Biochemist: The target is the divalent-cation tolerance protein CutA from Roseobacteraceae: MTQPPPMGAVGAAKTRGVSARHNLPVDLNTGVTDHPVMHIIDIWVNCPSIDTADAITDALLDQQLIACANRYAPIQSAYVWDGGIQREQEHPLLLKTRADLAQQVEDAVRALHPYDVPPIIRIEATANADYLAWVHAVTRSM

The starting nanobody is: DVQLQESGGGLVQAGGSLRLSCAASGSISSIDVIGWWRQAPGKEREFVARITRSGGILLADSVKGRFTISIDSAENTLALQMNRLKPEDTAVYYCFAKSSGIYWGQGTQVTVSS

Structural biologist: All the structures and binding effects we discuss are computed predictions, and none comes from a measurement.

Biochemist: Numbering straight along each chain, take binder replacements V33S and F96R. Val33 in CDR1 rests on the target's Pro114, and Phe96 in CDR3 on its Leu112. Is the pair likely to reinforce the interaction?

Structural biologist: No, it likely undermines it severely, leaving no reliable binding pose. Both replacements put polar groups against nonpolar target side chains, a plausible cost, though I can't separate their effects.

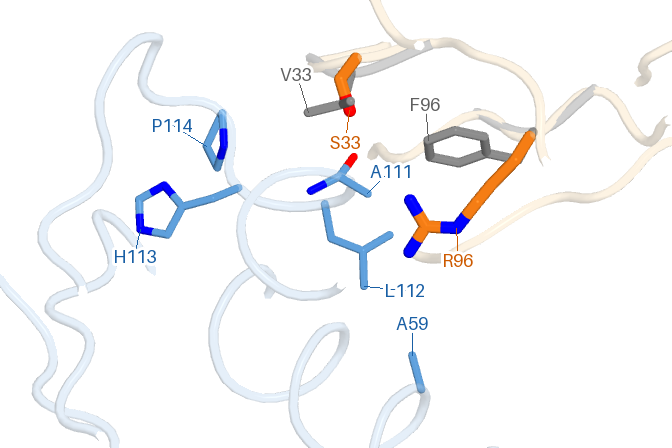
V33S and F96R overlaid on the earlier pose near target Leu112 and Pro114, with old side chains gray, new ones orange and target residues blue. Dashes in these pictures mark polar contacts in a single prediction; only those that persist from model to model count as bonds in the text.

Biochemist: Now S54D, L58N, F96R and I102P. In CDR2, Ser54 hydrogen-bonds to target Asp116 and Leu58 lies against target Arg110. In CDR3, Phe96 and Ile102 meet target Leu112, with Ile102 also reaching Ala55. Does predicted binding improve?

Structural biologist: No, it declines sharply, and the model can't place the binder with confidence. Aspartate might repel the target's Asp116, while the other replacements alter nonpolar contacts. Any could be responsible.

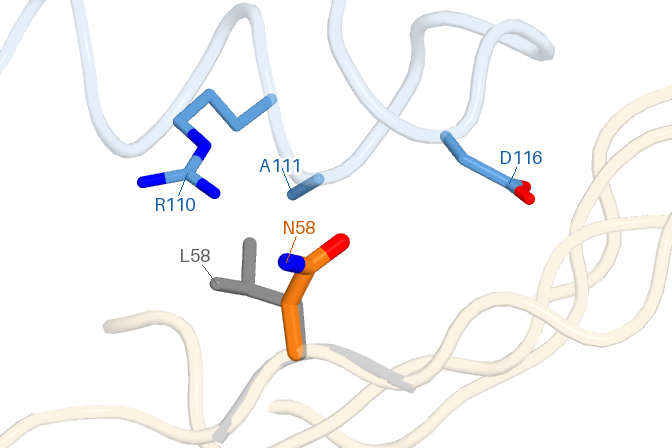
L58N overlaid on the earlier pose, with target Arg110, Ala111 and Asp116.

Biochemist: F96N with S100Y changes the ring on target Leu112 and a CDR3 serine that grazes target Asp51. Is this variant predicted to be tighter or looser?

Structural biologist: Much looser, with no dependable pose. Losing Phe96 is common to all the variants so far, which suggests its nonpolar bulk matters here, but it has never changed alone.

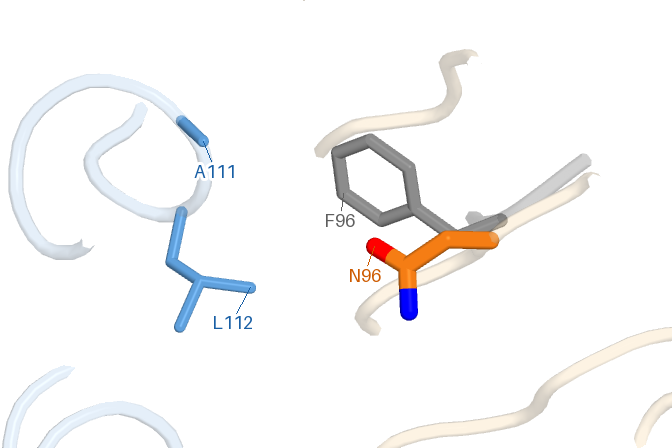
F96N beside target Ala111 and Leu112.

Biochemist: Consider D32Q. Asp32 in CDR1 sits against target Pro114. Does that raise, lower or preserve predicted binding?

Structural biologist: It lowers it, and the pose becomes uncertain. The contact with proline doesn't explain why. The short, charged aspartate may help shape the loop, but that is conjecture.

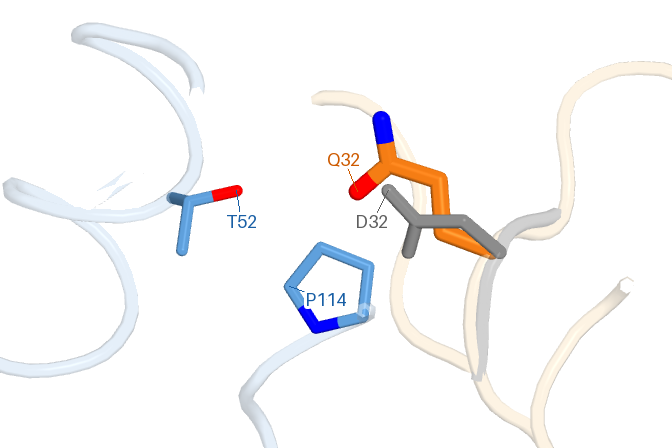
D32Q overlaid on the earlier pose, with target Thr52 and Pro114.

Biochemist: Gly56 in CDR2 only brushes target Asp116. Does G56E undermine what the baseline, our best design so far, does well?

Structural biologist: Yes, the prediction is weaker and offers no trustworthy pose. Glutamate would bring a negative charge close to the target's aspartate, so repulsion is a reasonable inference.

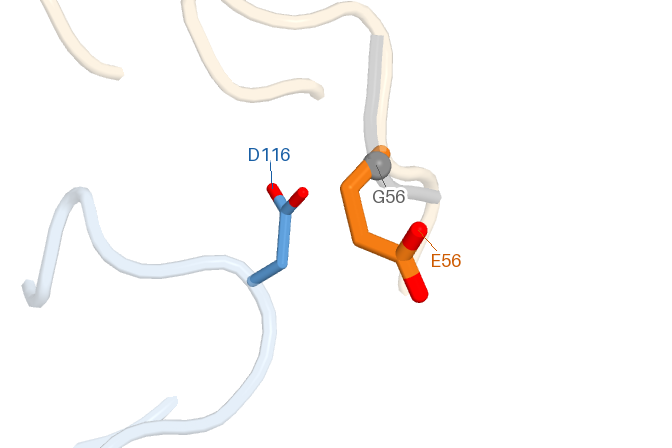
G56E beside target Asp116.

Biochemist: Then take G56K with K98S. Besides the glycine near target Asp116, this changes Lys98 in CDR3, which lies against the target's Thr52 and hydrogen-bonds to it. Does predicted binding improve or worsen?

Structural biologist: It worsens greatly, with no settled pose. Serine is probably too short to keep Lys98's contacts. Whether a positive charge at position 56 helps or hurts can't be read from this pair.

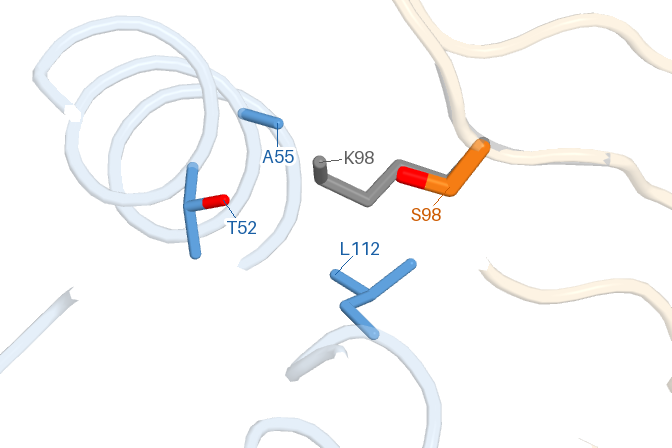
K98S overlaid on the earlier pose, with target Thr52, Ala55 and Leu112.

Biochemist: What about R50K, G56S, F96N and K98L? Arg50 in CDR2 hydrogen-bonds to the backbone of target Arg110 and touches Ala111. The others sit by target Asp116, Leu112 and Thr52, respectively. Is reinforcement likely?

Structural biologist: No, the interaction is likely much weakened, and no convincing pose emerges. Lysine keeps arginine's charge but lacks its broad hydrogen-bonding group, and Phe96 is gone again. The loss can't be assigned to one replacement.

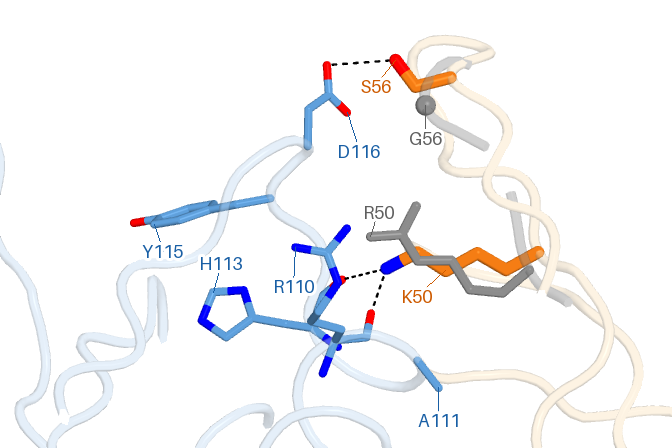
R50K and G56S with target Arg110, Ala111, His113, Tyr115 and Asp116.

Biochemist: R50W alone changes that same arginine, the one bonded to the backbone of target Arg110. Has modelled binding improved over the baseline?

Structural biologist: No, it has dropped steeply, and the binder has no clear placement. This isolates position 50. A rigid, bulky indole probably can't reproduce the way arginine reaches backbone carbonyls and donates hydrogen bonds to them.

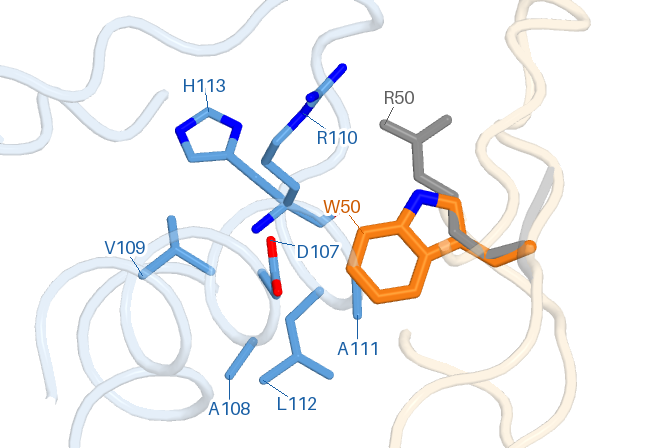
R50W overlaid on the earlier pose, with the target stretch from Asp107 to His113.

Biochemist: Take V33I with T52N. The binder's Val33 and Thr52 both contact target Pro114, and that threonine also hydrogen-bonds to target Asp116. Is the expected binding tighter or looser?

Structural biologist: Tighter, so this becomes the baseline. Ile33 spreads across target Leu112, His113 and Pro114. Asn52 keeps the threonine's contacts and adds a hydrogen bond to the Pro114 backbone. Binder Arg50 gains a backbone bond to target His113 while losing the one to Arg110, and binder Lys98 now meets target Ala55. A larger nonpolar side chain and an amide both seem to suit this loop, though the credit stays shared.

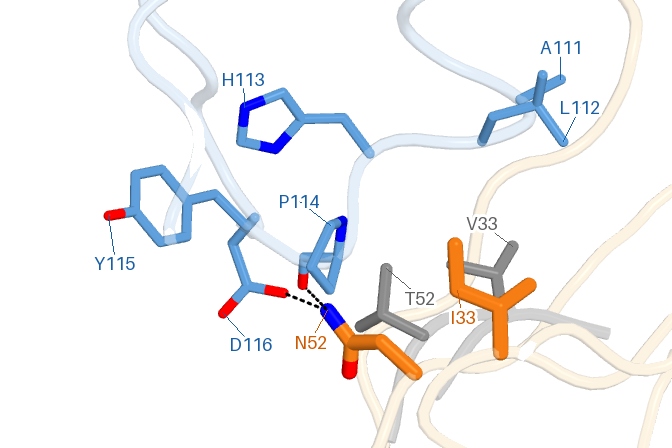
V33I and T52N against the target stretch from Ala111 to Asp116.

Biochemist: Consider I102F. In this baseline, Ile102 rests on target Ala55. Does the replacement raise, lower or preserve predicted binding?

Structural biologist: It lowers it substantially. Phe102 reaches both Ala55 and Leu112 on the target, but other contacts disappear: binder Asp32 with Pro114, binder Arg50 with the His113 backbone, and binder Lys98 with Ala55. In these surroundings, the ring may fit only by disturbing the rest of the interface.

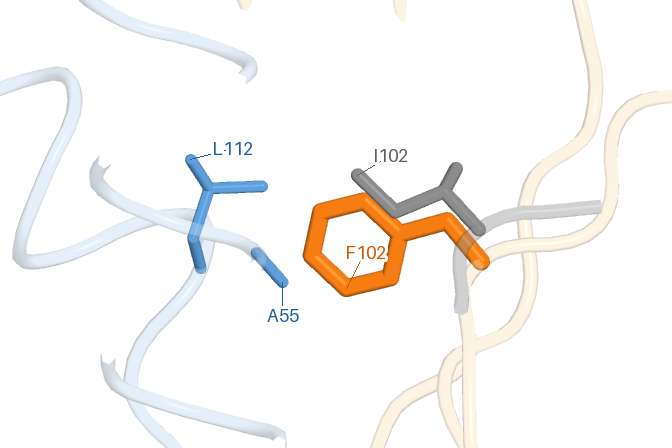
I102F beside target Ala55 and Leu112.

Biochemist: Now I33N and R50V. Ile33 covers target Leu112 through Pro114, and Arg50 bonds to the backbone of target His113 and Tyr115. Does this pair undermine the baseline?

Structural biologist: Yes, heavily in the prediction, which finds no credible pose. Valine's side chain can't donate hydrogen bonds, and asparagine is a poor substitute for a nonpolar contact. Either mismatch might be enough.

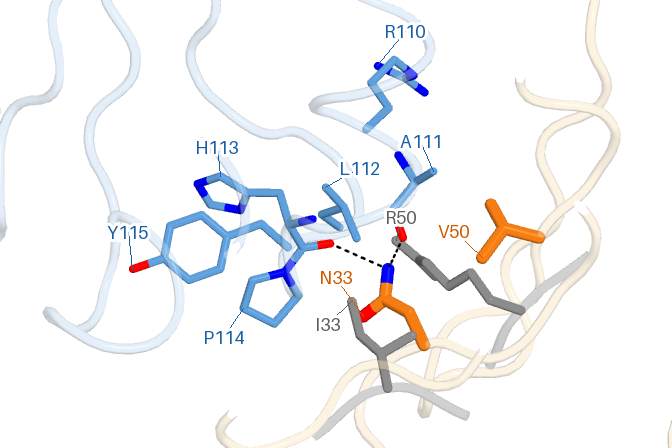
I33N and R50V with the target stretch from Arg110 to Tyr115.

Biochemist: What of N52Y with L58I? Asn52 hydrogen-bonds to target Asp116 and the Pro114 backbone, while Leu58 leans on target Arg110. Do they improve or worsen modelled binding?

Structural biologist: They worsen it markedly, and the pose is unresolved. Tyrosine may be too large for a spot where threonine and asparagine make close polar contacts. Isoleucine's different branching could also contribute.

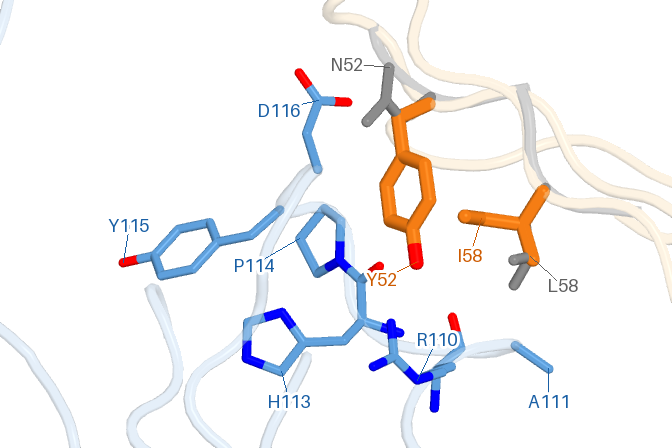
N52Y and L58I overlaid on the earlier pose, with target Arg110, Ala111 and His113 through Asp116.

Biochemist: I33V and L58P change the residue on target Leu112 through Pro114 and the one on target Arg110. Are they likely to reinforce the interaction?

Structural biologist: No, they likely weaken it a great deal, with no firm pose. Valine at 33 was compatible with the starting pose, so I suspect the proline more, since it removes a backbone hydrogen-bond donor and could distort the strand. That isn't isolated, though.

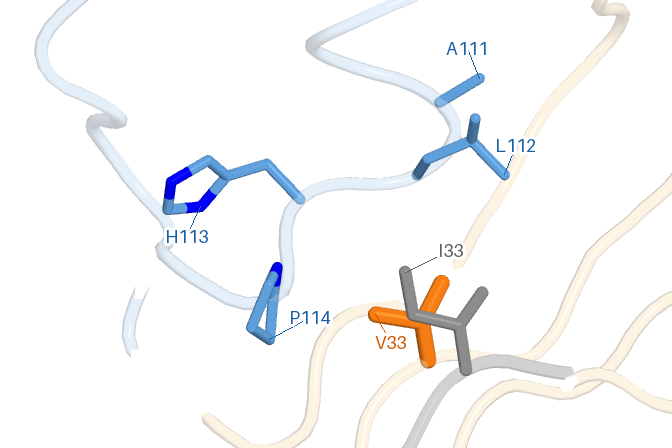
I33V beside the target stretch from Ala111 to Pro114.

Biochemist: Take I31L, G56Y, K98L and G101R. Ile31 in CDR1 and Gly101 in CDR3 have no steady target contact. Gly56 skims target Asp116, and Lys98 touches target Thr52 and Ala55, hydrogen-bonding to the threonine. Does predicted binding improve on the baseline?

Structural biologist: Yes, it improves, and all four carry forward. Tyr56 lies against target Asp116, offering surface without glutamate's negative charge. Leu98 gives up the hydrogen bond and lightly touches target Thr52, Ala55, Leu112 and Pro114, a mostly nonpolar setting that may suit it. Leu31 and Arg101 make no lasting contact.

Elsewhere, the binder's framework residues Trp37 and Glu44 gain contact with target Leu112 and Arg140, respectively. Binder Arg50 regains the Arg110 backbone, while binder Asp32 leaves Pro114. No single replacement can claim the gain.

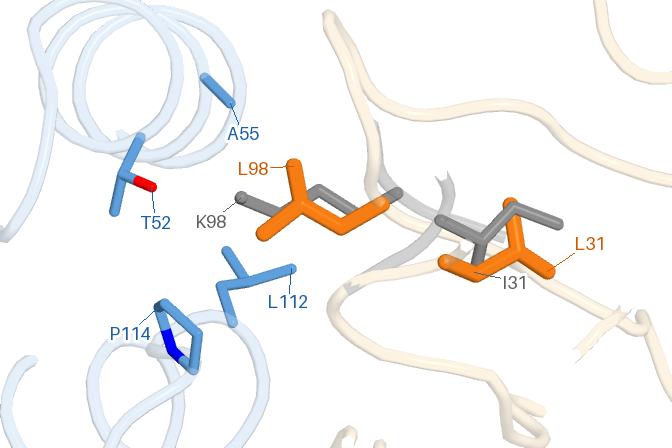
K98L and I31L, with target Thr52, Ala55, Leu112 and Pro114.

Biochemist: Arg50 now bonds to the backbone of target Arg110, His113 and Tyr115, and touches Ala111. Is the R50H variant predicted to be tighter or looser?

Structural biologist: Looser. His50 still touches target Ala111 and bonds to its backbone, but the arginine's hydrogen bonds are lost. Binder Asn52 gains contact with target Pro114, while binder Glu44 loses its packing against Arg140. Histidine seems too short to bridge this stretch of backbone, which fits the losses whenever Arg50 has been replaced.

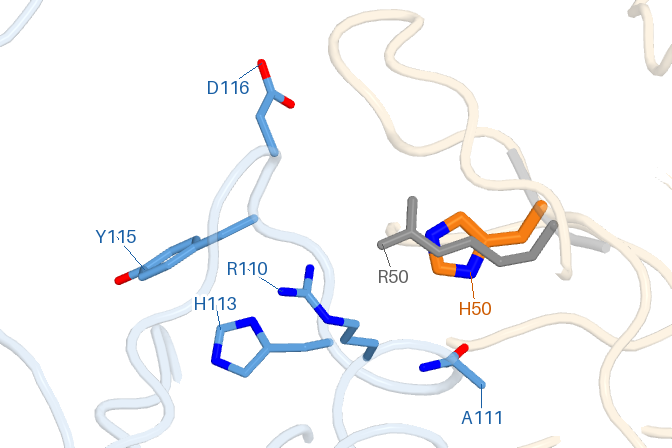
R50H with target Arg110, Ala111, His113, Tyr115 and Asp116.

Biochemist: Consider I102F on the present baseline, where Ile102 contacts target Ala55 and Leu112. Does it raise, lower or preserve expected binding?

Structural biologist: It raises it, and this variant becomes the baseline. Phe102 keeps both contacts and extends to target Ala59, while binder Leu98 settles onto target Pro114. The same replacement was very costly before, so its effect depends on the intervening replacements. Perhaps leucine at 98 accommodates the ring better than lysine does, since both residues border target Ala55, but any of those four could be involved.

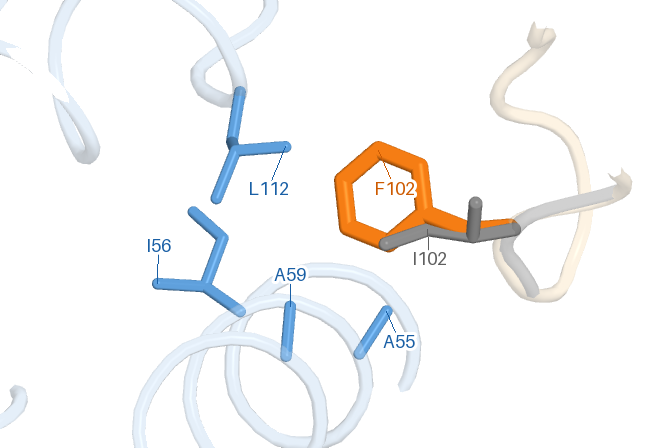
I102F with target Ala55, Ile56, Ala59 and Leu112.

Biochemist: Now S29L with S100K. Ser29 in CDR1 has no stable target contact, and Ser100 just reaches target Asp51. Do they undermine the baseline?

Structural biologist: No, predicted binding keeps pace, and the baseline stays as it is. Leu29 remains out of contact. Lys100 lies against target Asp51, but no salt bridge appears. These positions may be too peripheral to matter much.

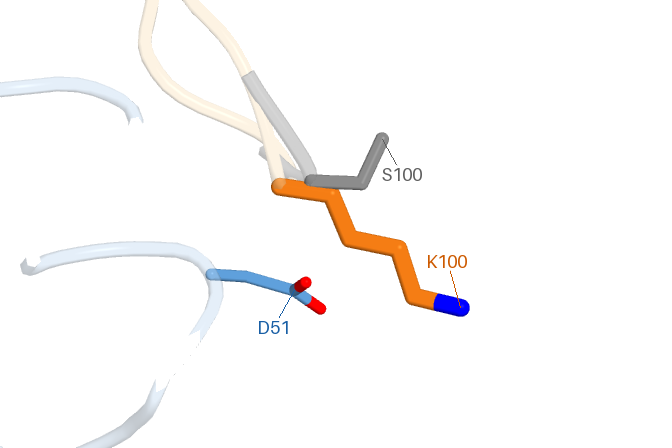
S100K beside target Asp51.

Biochemist: Which design comes out best overall?

Structural biologist: The one carrying I31L, V33I, T52N, G56Y, K98L, G101R and I102F. It is predicted to bind far better than the start, with a confidently modelled interface.

Its sequence is: DVQLQESGGGLVQAGGSLRLSCAASGSISSLDIIGWWRQAPGKEREFVARINRSGYILLADSVKGRFTISIDSAENTLALQMNRLKPEDTAVYYCFALSSRFYWGQGTQVTVSS

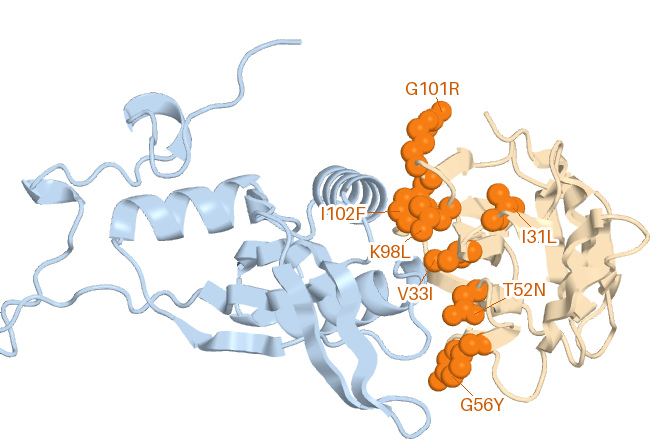
The whole final complex, with the target pale blue, the binder pale orange and side chains that differ from the start as orange spheres.

Biochemist: So what does this target want from a binder?

Structural biologist: The predictions favor hydrogen-bond donors along the target's Arg110 to Asp116 stretch. Binder Arg50 has the clearest support, reaching the backbone of Arg110, His113 and Tyr115. Compact polar residues, Asn52 and Ser54, engage target Asp116, with uncharged Tyr56 alongside.

They also favor nonpolar cover next to those bonds: binder Ile33 and Leu98 on target Pro114, Leu58 on the stem of target Arg110, and Phe102 on target Ala55, Ala59 and Leu112. The framework takes part too, with Trp37 on target Gln63 and Leu112, Phe47 on Ala111, and Glu44 in a salt bridge with Arg140.

They disfavor replacing binder Arg50, putting glutamate at 56 and, in the starting design, glutamine at 32. Polar residues at 33 or 96, tyrosine at 52 and proline at 58 or 102 also look risky, though these appear only in combinations. Finally, the predictions favor the ring at 102 only once other positions have changed, so judge a larger side chain together with its neighbors.